# Reading a nanobody interface with a malectin-like domain

The target is a malectin-like domain-containing protein from the Brassicaceae, possibly a single domain of it.

Target sequence: MAVSPLIKFFCLINAKTAMIPTNASQTLNLDWILNNITAQSYIYMHFAEIQNLEANQIREFNITYNGGLLWYDFFRPSKLSTTIIYNPRAVSSPDGKFNFTFTVTGNSSLPPLINGLEIYSLGFFTA

Starting nanobody (VHH): DVQLVESGGGLVQPGGSLRLSCAASESILNLLRVAWYRQGPGEQRELVAVITDDGTISYADSVKGRFTISRDNAKNMVYLLMSNLRPEDTAVYYCNRQAPGPWGQGTQVTVSS

In silico complex, binder last:
Amino acid sequence: MAVSPLIKFFCLINAKTAMIPTNASQTLNLDWILNNITAQSYIYMHFAEIQNLEANQIREFNITYNGGLLWYDFFRPSKLSTTIIYNPRAVSSPDGKFNFTFTVTGNSSLPPLINGLEIYSLGFFTA
Amino acid sequence: DVQLVESGGGLVQPGGSLRLSCAASESILNLLRVAWYRQGPGEQRELVAVITDDGTISYADSVKGRFTISRDNAKNMVYLLMSNLRPEDTAVYYCNRQAPGPWGQGTQVTVSS
Repeated sequence: MAVSPLIKFFCLINAKTAMIPTNASQTLNLDWILNNITAQSYIYMHFAEIQNLEANQIREFNITYNGGLLWYDFFRPSKLSTTIIYNPRAVSSPDGKFNFTFTVTGNSSLPPLINGLEIYSLGFFTA
Repeated sequence: DVQLVESGGGLVQPGGSLRLSCAASESILNLLRVAWYRQGPGEQRELVAVITDDGTISYADSVKGRFTISRDNAKNMVYLLMSNLRPEDTAVYYCNRQAPGPWGQGTQVTVSS
């Protein structure tokens, strides 16, 4: 049985708290490096709309990683509940680096956001 | 993990219609969304239509007004009704869920006279 160390990046989660860029057209970037380059990961991204949207406001963005690989496209966070987007199969990176990019779509009048991030690494301990 | 299986493709004349089906191995109410993608010859896979768990629908500009996505929760089915088909709609069509995962085999749609 594999024993997986838990890696968790702290983000504040509440009605008013998210990581967002300072400009509505800006991208949001999250980067991390795993010391064990053979580790496979499950990445749980938590999203919730933090404001009441007016009729003319849309928050919609694409999520890509490591040079444009698709994670999720055309995502709109819900005000009603937290949405968790995760990979159904473990992912790895040859150099242990993960670079996630959150980019608004042409429909969006608001910047990307993320409310929480959890990373679970699948690995084996060596003596 | 939920498996999604595409079917309903075929050969159709320009201006014709075709309905694609996406069968889920478990309840589609447990998915954030089901989306249709397509990949034409020598092209990258592109998003065509999305239906989310709350029923919100969106379409790519190239298919708006011609394609309709729908779902039948009791049958665990998602459909793509394609109308007024054009030769440029020729592609392998795939359905997929809300997060990265393996693609199915898809279903071929060929629009040709």

The target site combines strand residues, including Tyr65, Leu70, Trp71, Tyr72 and Tyr86, with loop residues such as Glu60, Asp73 through Arg76, Asn87 through Arg89, and Asn107. It offers aromatic rings to pack against and charges of both signs. Numbering runs sequentially along each chain, with no antibody scheme.

Every complex here is a model, and every binding outcome is a prediction drawn from those models, not a measurement. Each variant is built from and compared with the current lead, the best design so far. We begin with the starting nanobody, which has no reliable modelled position on the target.

## The CDR1 and CDR3 loops

What happens when the binder's Leu32, in CDR1, changes to Asn?

Result: Predicted affinity is lower. The swap trades a hydrophobic side chain for a small polar amide, but neither version docks convincingly, so no contact can explain the difference. Leu32 stays.

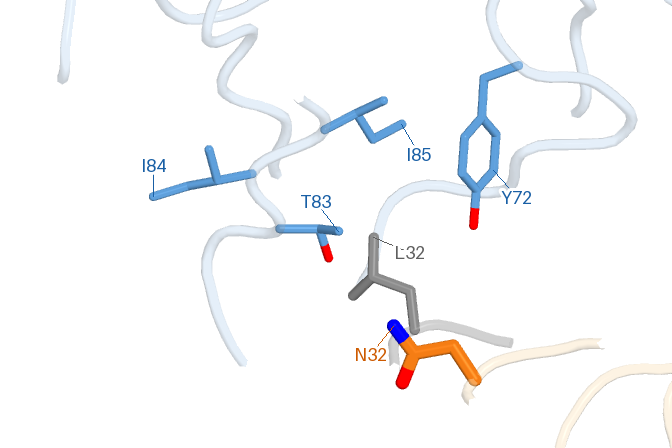
Leu32 to Asn near the target's Tyr72, Thr83, Ile84 and Ile85, with the old side chain gray, the new one orange and target residues blue. Throughout, dashed lines are the polar contacts of just the one model drawn; some don't hold up in repeat predictions, and the text doesn't count them.

How does Arg97 to Lys, in CDR3, fare?

Result: The predicted effect is negative. Lysine keeps the positive charge while giving up arginine's broad guanidinium group. With the binder's placement still uncertain, the cause is unclear, and Arg97 remains.

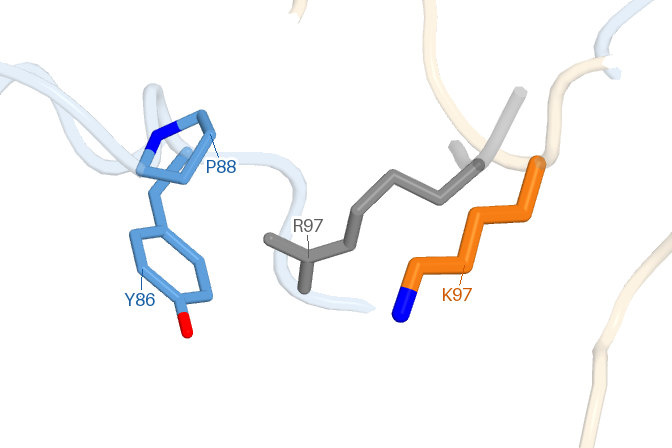
Arg97 to Lys, with the target's Tyr86 and Pro88.

What about Leu32 to Met?

Result: This variant is expected to be a weaker binder. Methionine is still hydrophobic, though longer and more flexible. No dependable pose emerges, and the swap is dropped.

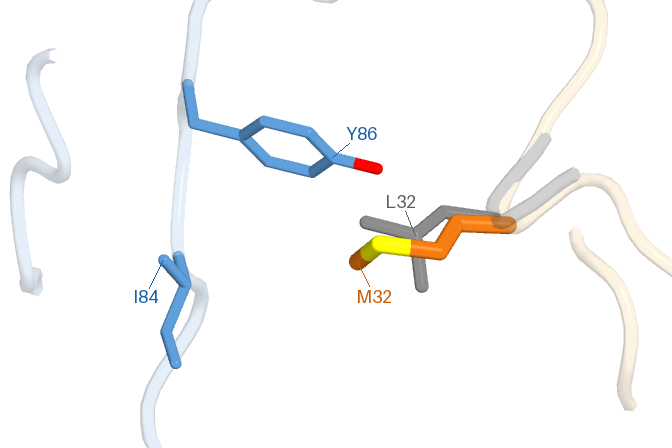
Leu32 to Met near the target's Ile84 and Tyr86, with the old binder laid onto the new pose.

What does Gln98 to Ile do in CDR3?

Result: It lowers predicted affinity. Isoleucine cannot make glutamine's side-chain hydrogen bonds, but without a settled complex we cannot say whether that matters here. Gln98 is retained.

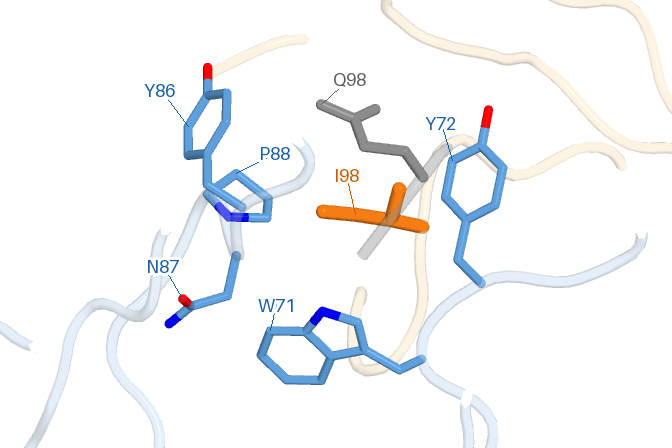
Gln98 to Ile among the target's Trp71, Tyr72 and Tyr86 through Pro88, with the old binder laid onto the new pose.

And Leu32 to Ile?

Result: The predicted effect is negative. Moving the side chain's branch closer to the backbone leaves the docking just as uncertain. The starting sequence is still the current lead.

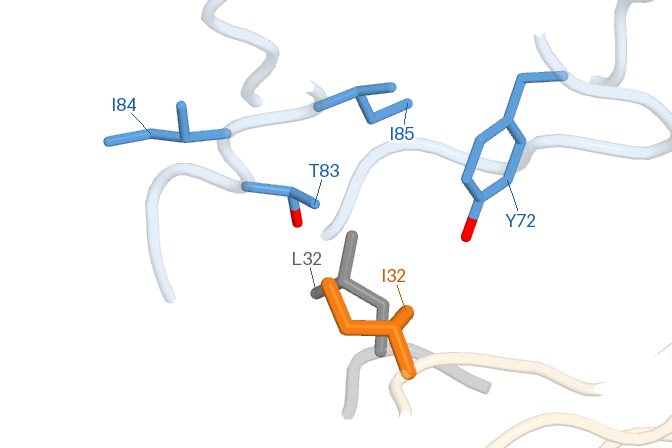
Leu32 to Ile, with the target's Tyr72, Thr83, Ile84 and Ile85.

## Across the three loops

What comes of Thr52 to Gln and Ser58 to Thr in CDR2, together with Pro100 to Ile in CDR3?

Result: Predicted affinity is higher, and this variant becomes the current lead. A well-defined pose now appears. The binder's Gln52 hydrogen-bonds to the target's Glu60 and the backbone of Phe74, while resting against Arg76. Binder Thr58 lies against the target's Phe74 and hydrogen-bonds to Asn107.

In CDR3, Ile100 nestles against the target's Tyr65, Trp71 and Asn87 and forms a backbone-to-backbone hydrogen bond with Trp71. Proline has no backbone NH to donate, so replacing it may help the loop pair with that strand. All three swaps arrive together, however, and none can take the credit alone.

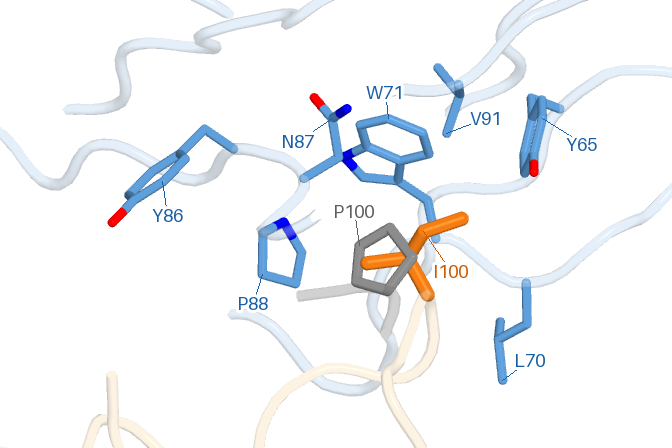
Pro100 to Ile, with target residues including Tyr65, Leu70, Trp71 and Asn87.

What if Leu32 to Glu, Arg97 to Met and Ile100 to Pro are combined?

Result: The variant is expected to be a much weaker binder, and it is discarded. In the current lead, Leu32 touches the target's Tyr72 and Thr83, Arg97 grazes Tyr72, and Ile100 makes its packing and backbone contacts around Trp71. The variant no longer docks reliably. Restoring proline is a plausible cause, but the two charge changes could also contribute.

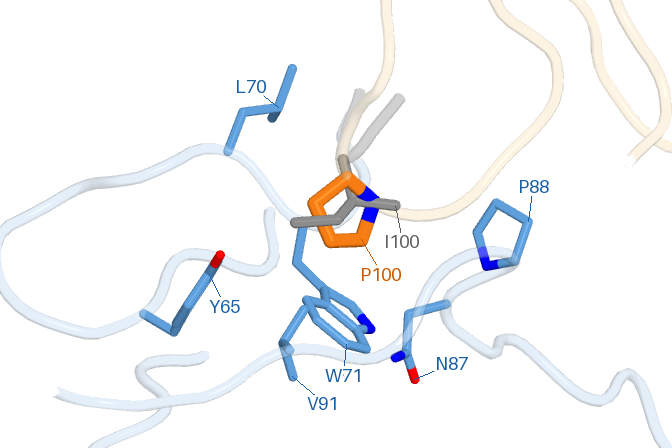
Ile100 to Pro, with target residues including Tyr65, Trp71, Asn87 and Pro88.

How does Leu32 to Asn fare in the current lead?

Result: This time the predicted effect is positive, and Asn32 is carried forward. Where leucine leaned on the target's Tyr72 and Thr83, asparagine hydrogen-bonds to Tyr72 and the backbone of Arg76 and sits against Phe75. The binder's Asp1 also picks up a hydrogen bond to the target's Tyr86.

The same swap lowered predicted affinity in the starting design. A likely reading is that the amide pays off only once the rest of the binder holds it beside suitable partners.

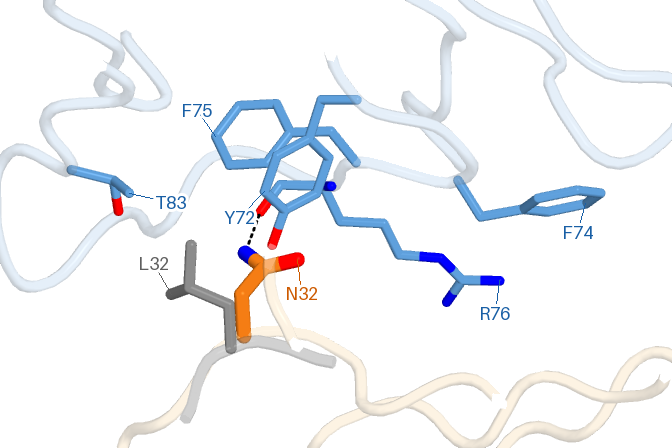
Leu32 to Asn, with the target's Tyr72, Phe74, Phe75, Arg76 and Thr83.

What about Val50 to Tyr and Asp54 to Leu in CDR2, plus Ile100 to Lys?

Result: Predicted affinity is far lower, so the current lead stands. Beforehand, binder Val50 rests on the target's Phe74, Asp54 forms a salt bridge with Arg76, and Ile100 fits against Tyr65, Trp71, Asn87 and Pro88. Afterward, the model cannot place the binder with confidence. Tyrosine may crowd the interface, leucine cannot form the salt bridge, and lysine brings charge to an aromatic patch. Their separate effects are unknown.

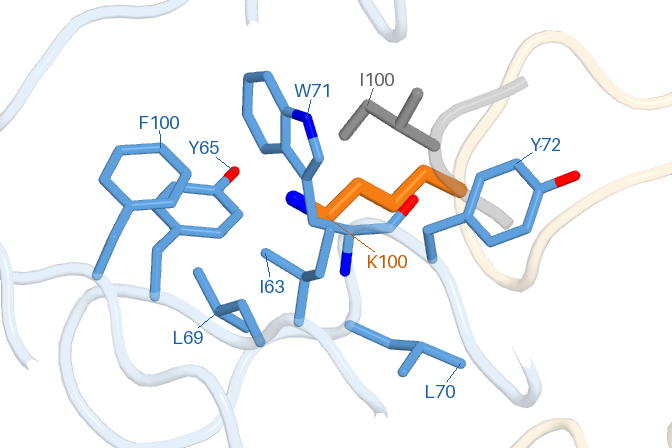
Ile100 to Lys near the target's Tyr65, Leu70, Trp71 and Tyr72, with the variant laid onto the earlier design's pose.

## CDR3 and its CDR1 neighbor

What does Arg97 to Leu do on its own?

Result: The predicted effect is strongly negative, and Arg97 stays. The defined pose disappears, although the binder's Arg97 was contributing only a hydrogen bond from its backbone to the target's Tyr72. Leucine could make that bond too, so the contacts do not explain the loss. Arginine may instead support the shape or charge balance of CDR3.

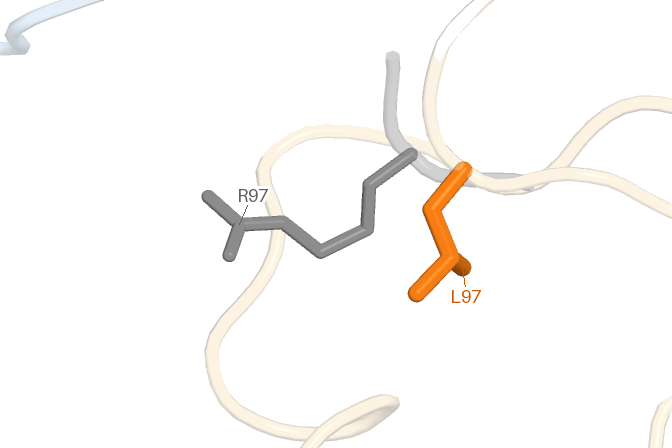
Arg97 to Leu, with no target residue close enough to be drawn.

How do Arg33 to Lys in CDR1 and Pro102 to Asp in CDR3 work together?

Result: The pair is expected to make a stronger binder, and both swaps join the current lead. Lys33 does what arginine did, packing against the target's Tyr72 and engaging Asp73 through a salt bridge and a hydrogen bond to its backbone. Binder position 102 exchanges proline's contact with the target's Pro88 for a salt bridge to Arg89, while binder Asp1 loses its bond to Tyr86. The new charge pair is an appealing explanation, but Asp102 is not tested alone.

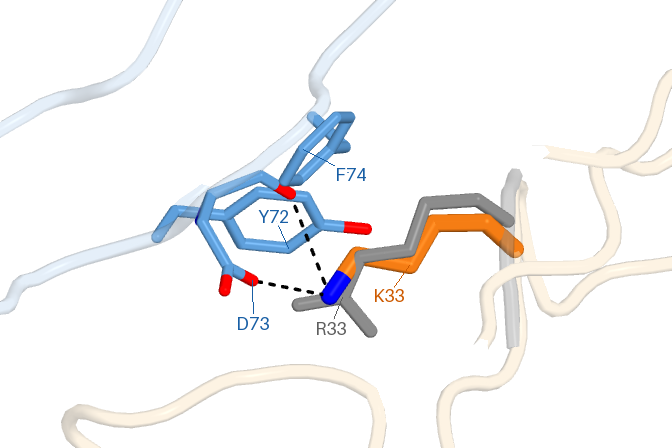
Arg33 to Lys, with the target's Tyr72, Asp73 and Phe74.

What happens with Gln98 to Ala?

Result: Predicted affinity is much lower, and Gln98 is kept. Both side chains touch the target's Tyr72, but only glutamine hydrogen-bonds to the backbone of Tyr86. This single swap suggests that the position needs reach and a polar tip. The earlier isoleucine result is consistent with that, though it came without a reliable pose.

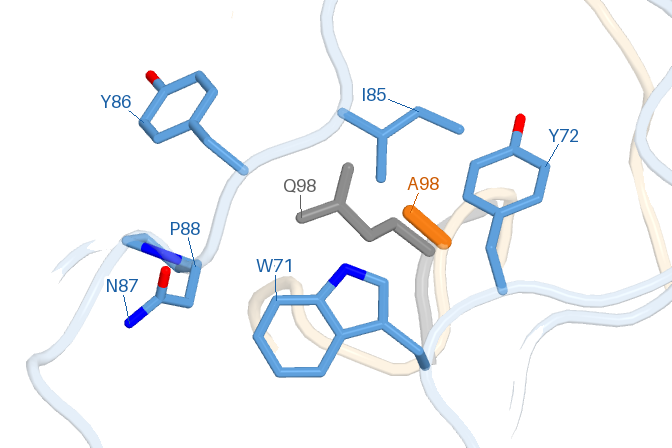
Gln98 to Ala, with target residues including Tyr72, Tyr86 and Asn87.

## CDR2 and the flanking loops

What is the effect of Thr56 to Gly in CDR2?

Result: Predicted affinity is higher, and Gly56 enters the current lead. Threonine rests against the target's Arg76, whereas glycine hardly reaches it, so added contact cannot account for the gain. Glycine may let the CDR2 turn adopt a more comfortable backbone shape.

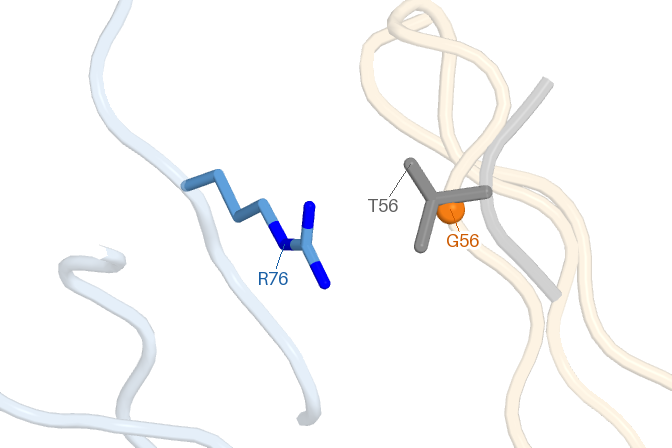
Thr56 to Gly beside the target's Arg76.

What if Val50 to Ala is paired with Thr58 to Ser?

Result: This is expected to be a far weaker binder, and neither swap is kept. Both smaller residues still touch the target's Phe74. Ser58 hydrogen-bonds to the target's Glu60 and Arg76 instead of Asn107, and binder Leu47 gains contact with Asp73.

The losses fall on the neighbors: binder Gln52 lets go of the target's Glu60 and Arg76, and binder Asp54 loses its salt bridge to Arg76. Valine and threonine may together set how CDR2 sits over Phe74, so that trimming them disturbs the wider network.

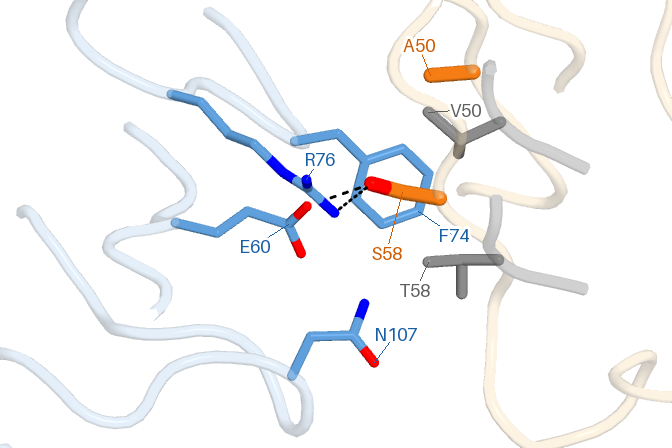
Thr58 to Ser and Val50 to Ala, with the target's Glu60, Phe74, Arg76 and Asn107.

How do Arg97 to Lys and Ile100 to Thr fare together?

Result: The predicted effect is negative, leaving the current lead unchanged. Lys97 makes a backbone hydrogen bond to the target's Tyr72, which arginine only brushes in the current lead. Thr100 still touches the target's Trp71 but loses Tyr65 and Asn87, and both it and binder Ala99 lose their backbone bonds to Trp71. The smaller, polar threonine may anchor the loop less well, though lysine, unfavorable earlier, could share the blame.

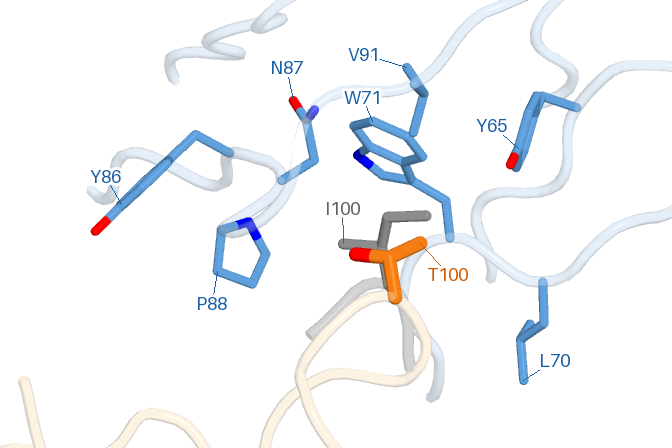
Ile100 to Thr, with target residues including Tyr65, Trp71 and Asn87.

What about Lys33 to Arg, Asp53 to Ser and Gly56 to Thr?

Result: Predicted affinity is far lower, and all three swaps are set aside. Arg33 preserves lysine's contacts with the target's Tyr72 and Asp73. Binder position 53 has no persistent target contact either way, and position 56 only skims the target's Arg76. Binder Arg97 even gains a backbone bond to Tyr72. These contacts leave the drop unexplained, although undoing the favorable glycine swap probably contributes.

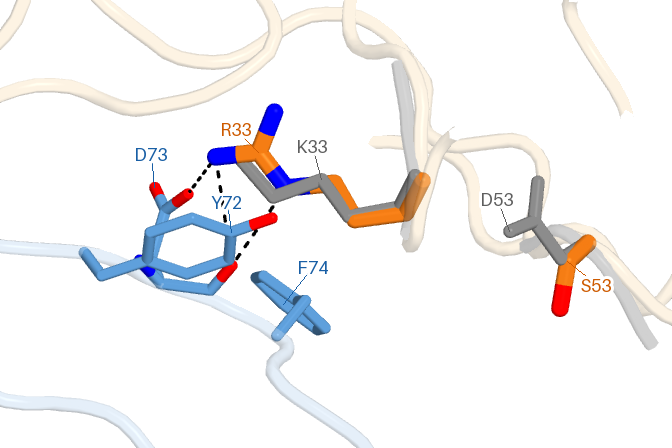
Lys33 to Arg and Asp53 to Ser, with the target's Tyr72, Asp73 and Phe74.

## The whole interface

The best design is the one that emerges from Thr56 to Gly. It carries Asn32, Lys33, Gln52, Gly56, Thr58, Ile100 and Asp102 in place of the starting residues. Its modelled interface is confident, and its predicted affinity is far higher than at the start.

Final nanobody: DVQLVESGGGLVQPGGSLRLSCAASESILNLNKVAWYRQGPGEQRELVAVIQDDGGITYADSVKGRFTISRDNAKNMVYLLMSNLRPEDTAVYYCNRQAIGDWGQGTQVTVSS

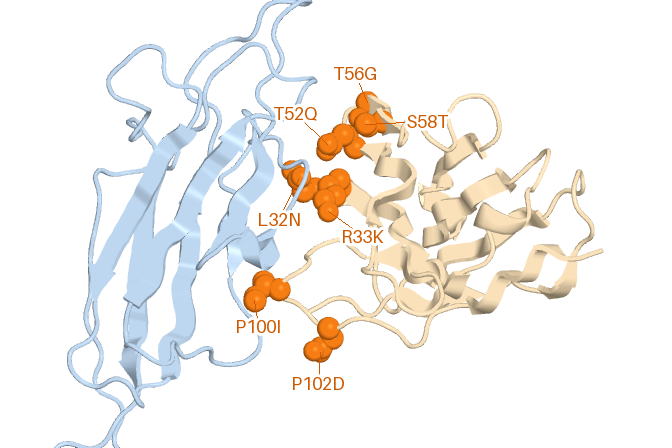
The final complex, with the target pale blue, the binder pale orange and side chains that differ from the start shown as orange spheres.

## What this target wants

Along the target's Trp71 strand, the predictions favor backbone pairing from binder Ala99 and Ile100, with a branched hydrophobic side chain at 100 against Tyr65 and Trp71. Nearby, they favor a long amide at binder position 98 for the target's Tyr86 backbone, and arginine at 97 despite its sparse contacts.

Around the target's Phe74, the favored design packs binder Leu47, Val50 and Thr58. Amides at binder positions 32 and 52 reach the target's loop backbone, with Gln52 also bonding to Glu60, and glycine suits position 56. Charges are matched: binder Lys33, joined by a hydrogen bond from framework Tyr37, meets the target's Asp73, while binder Asp54 and Asp102 meet Arg76 and Arg89.

The predictions argue against shortening Gln98, putting leucine at 97, or shrinking 50 and 58 together. Proline, lysine and threonine at binder position 100 also look worth avoiding, though each is judged only alongside other swaps.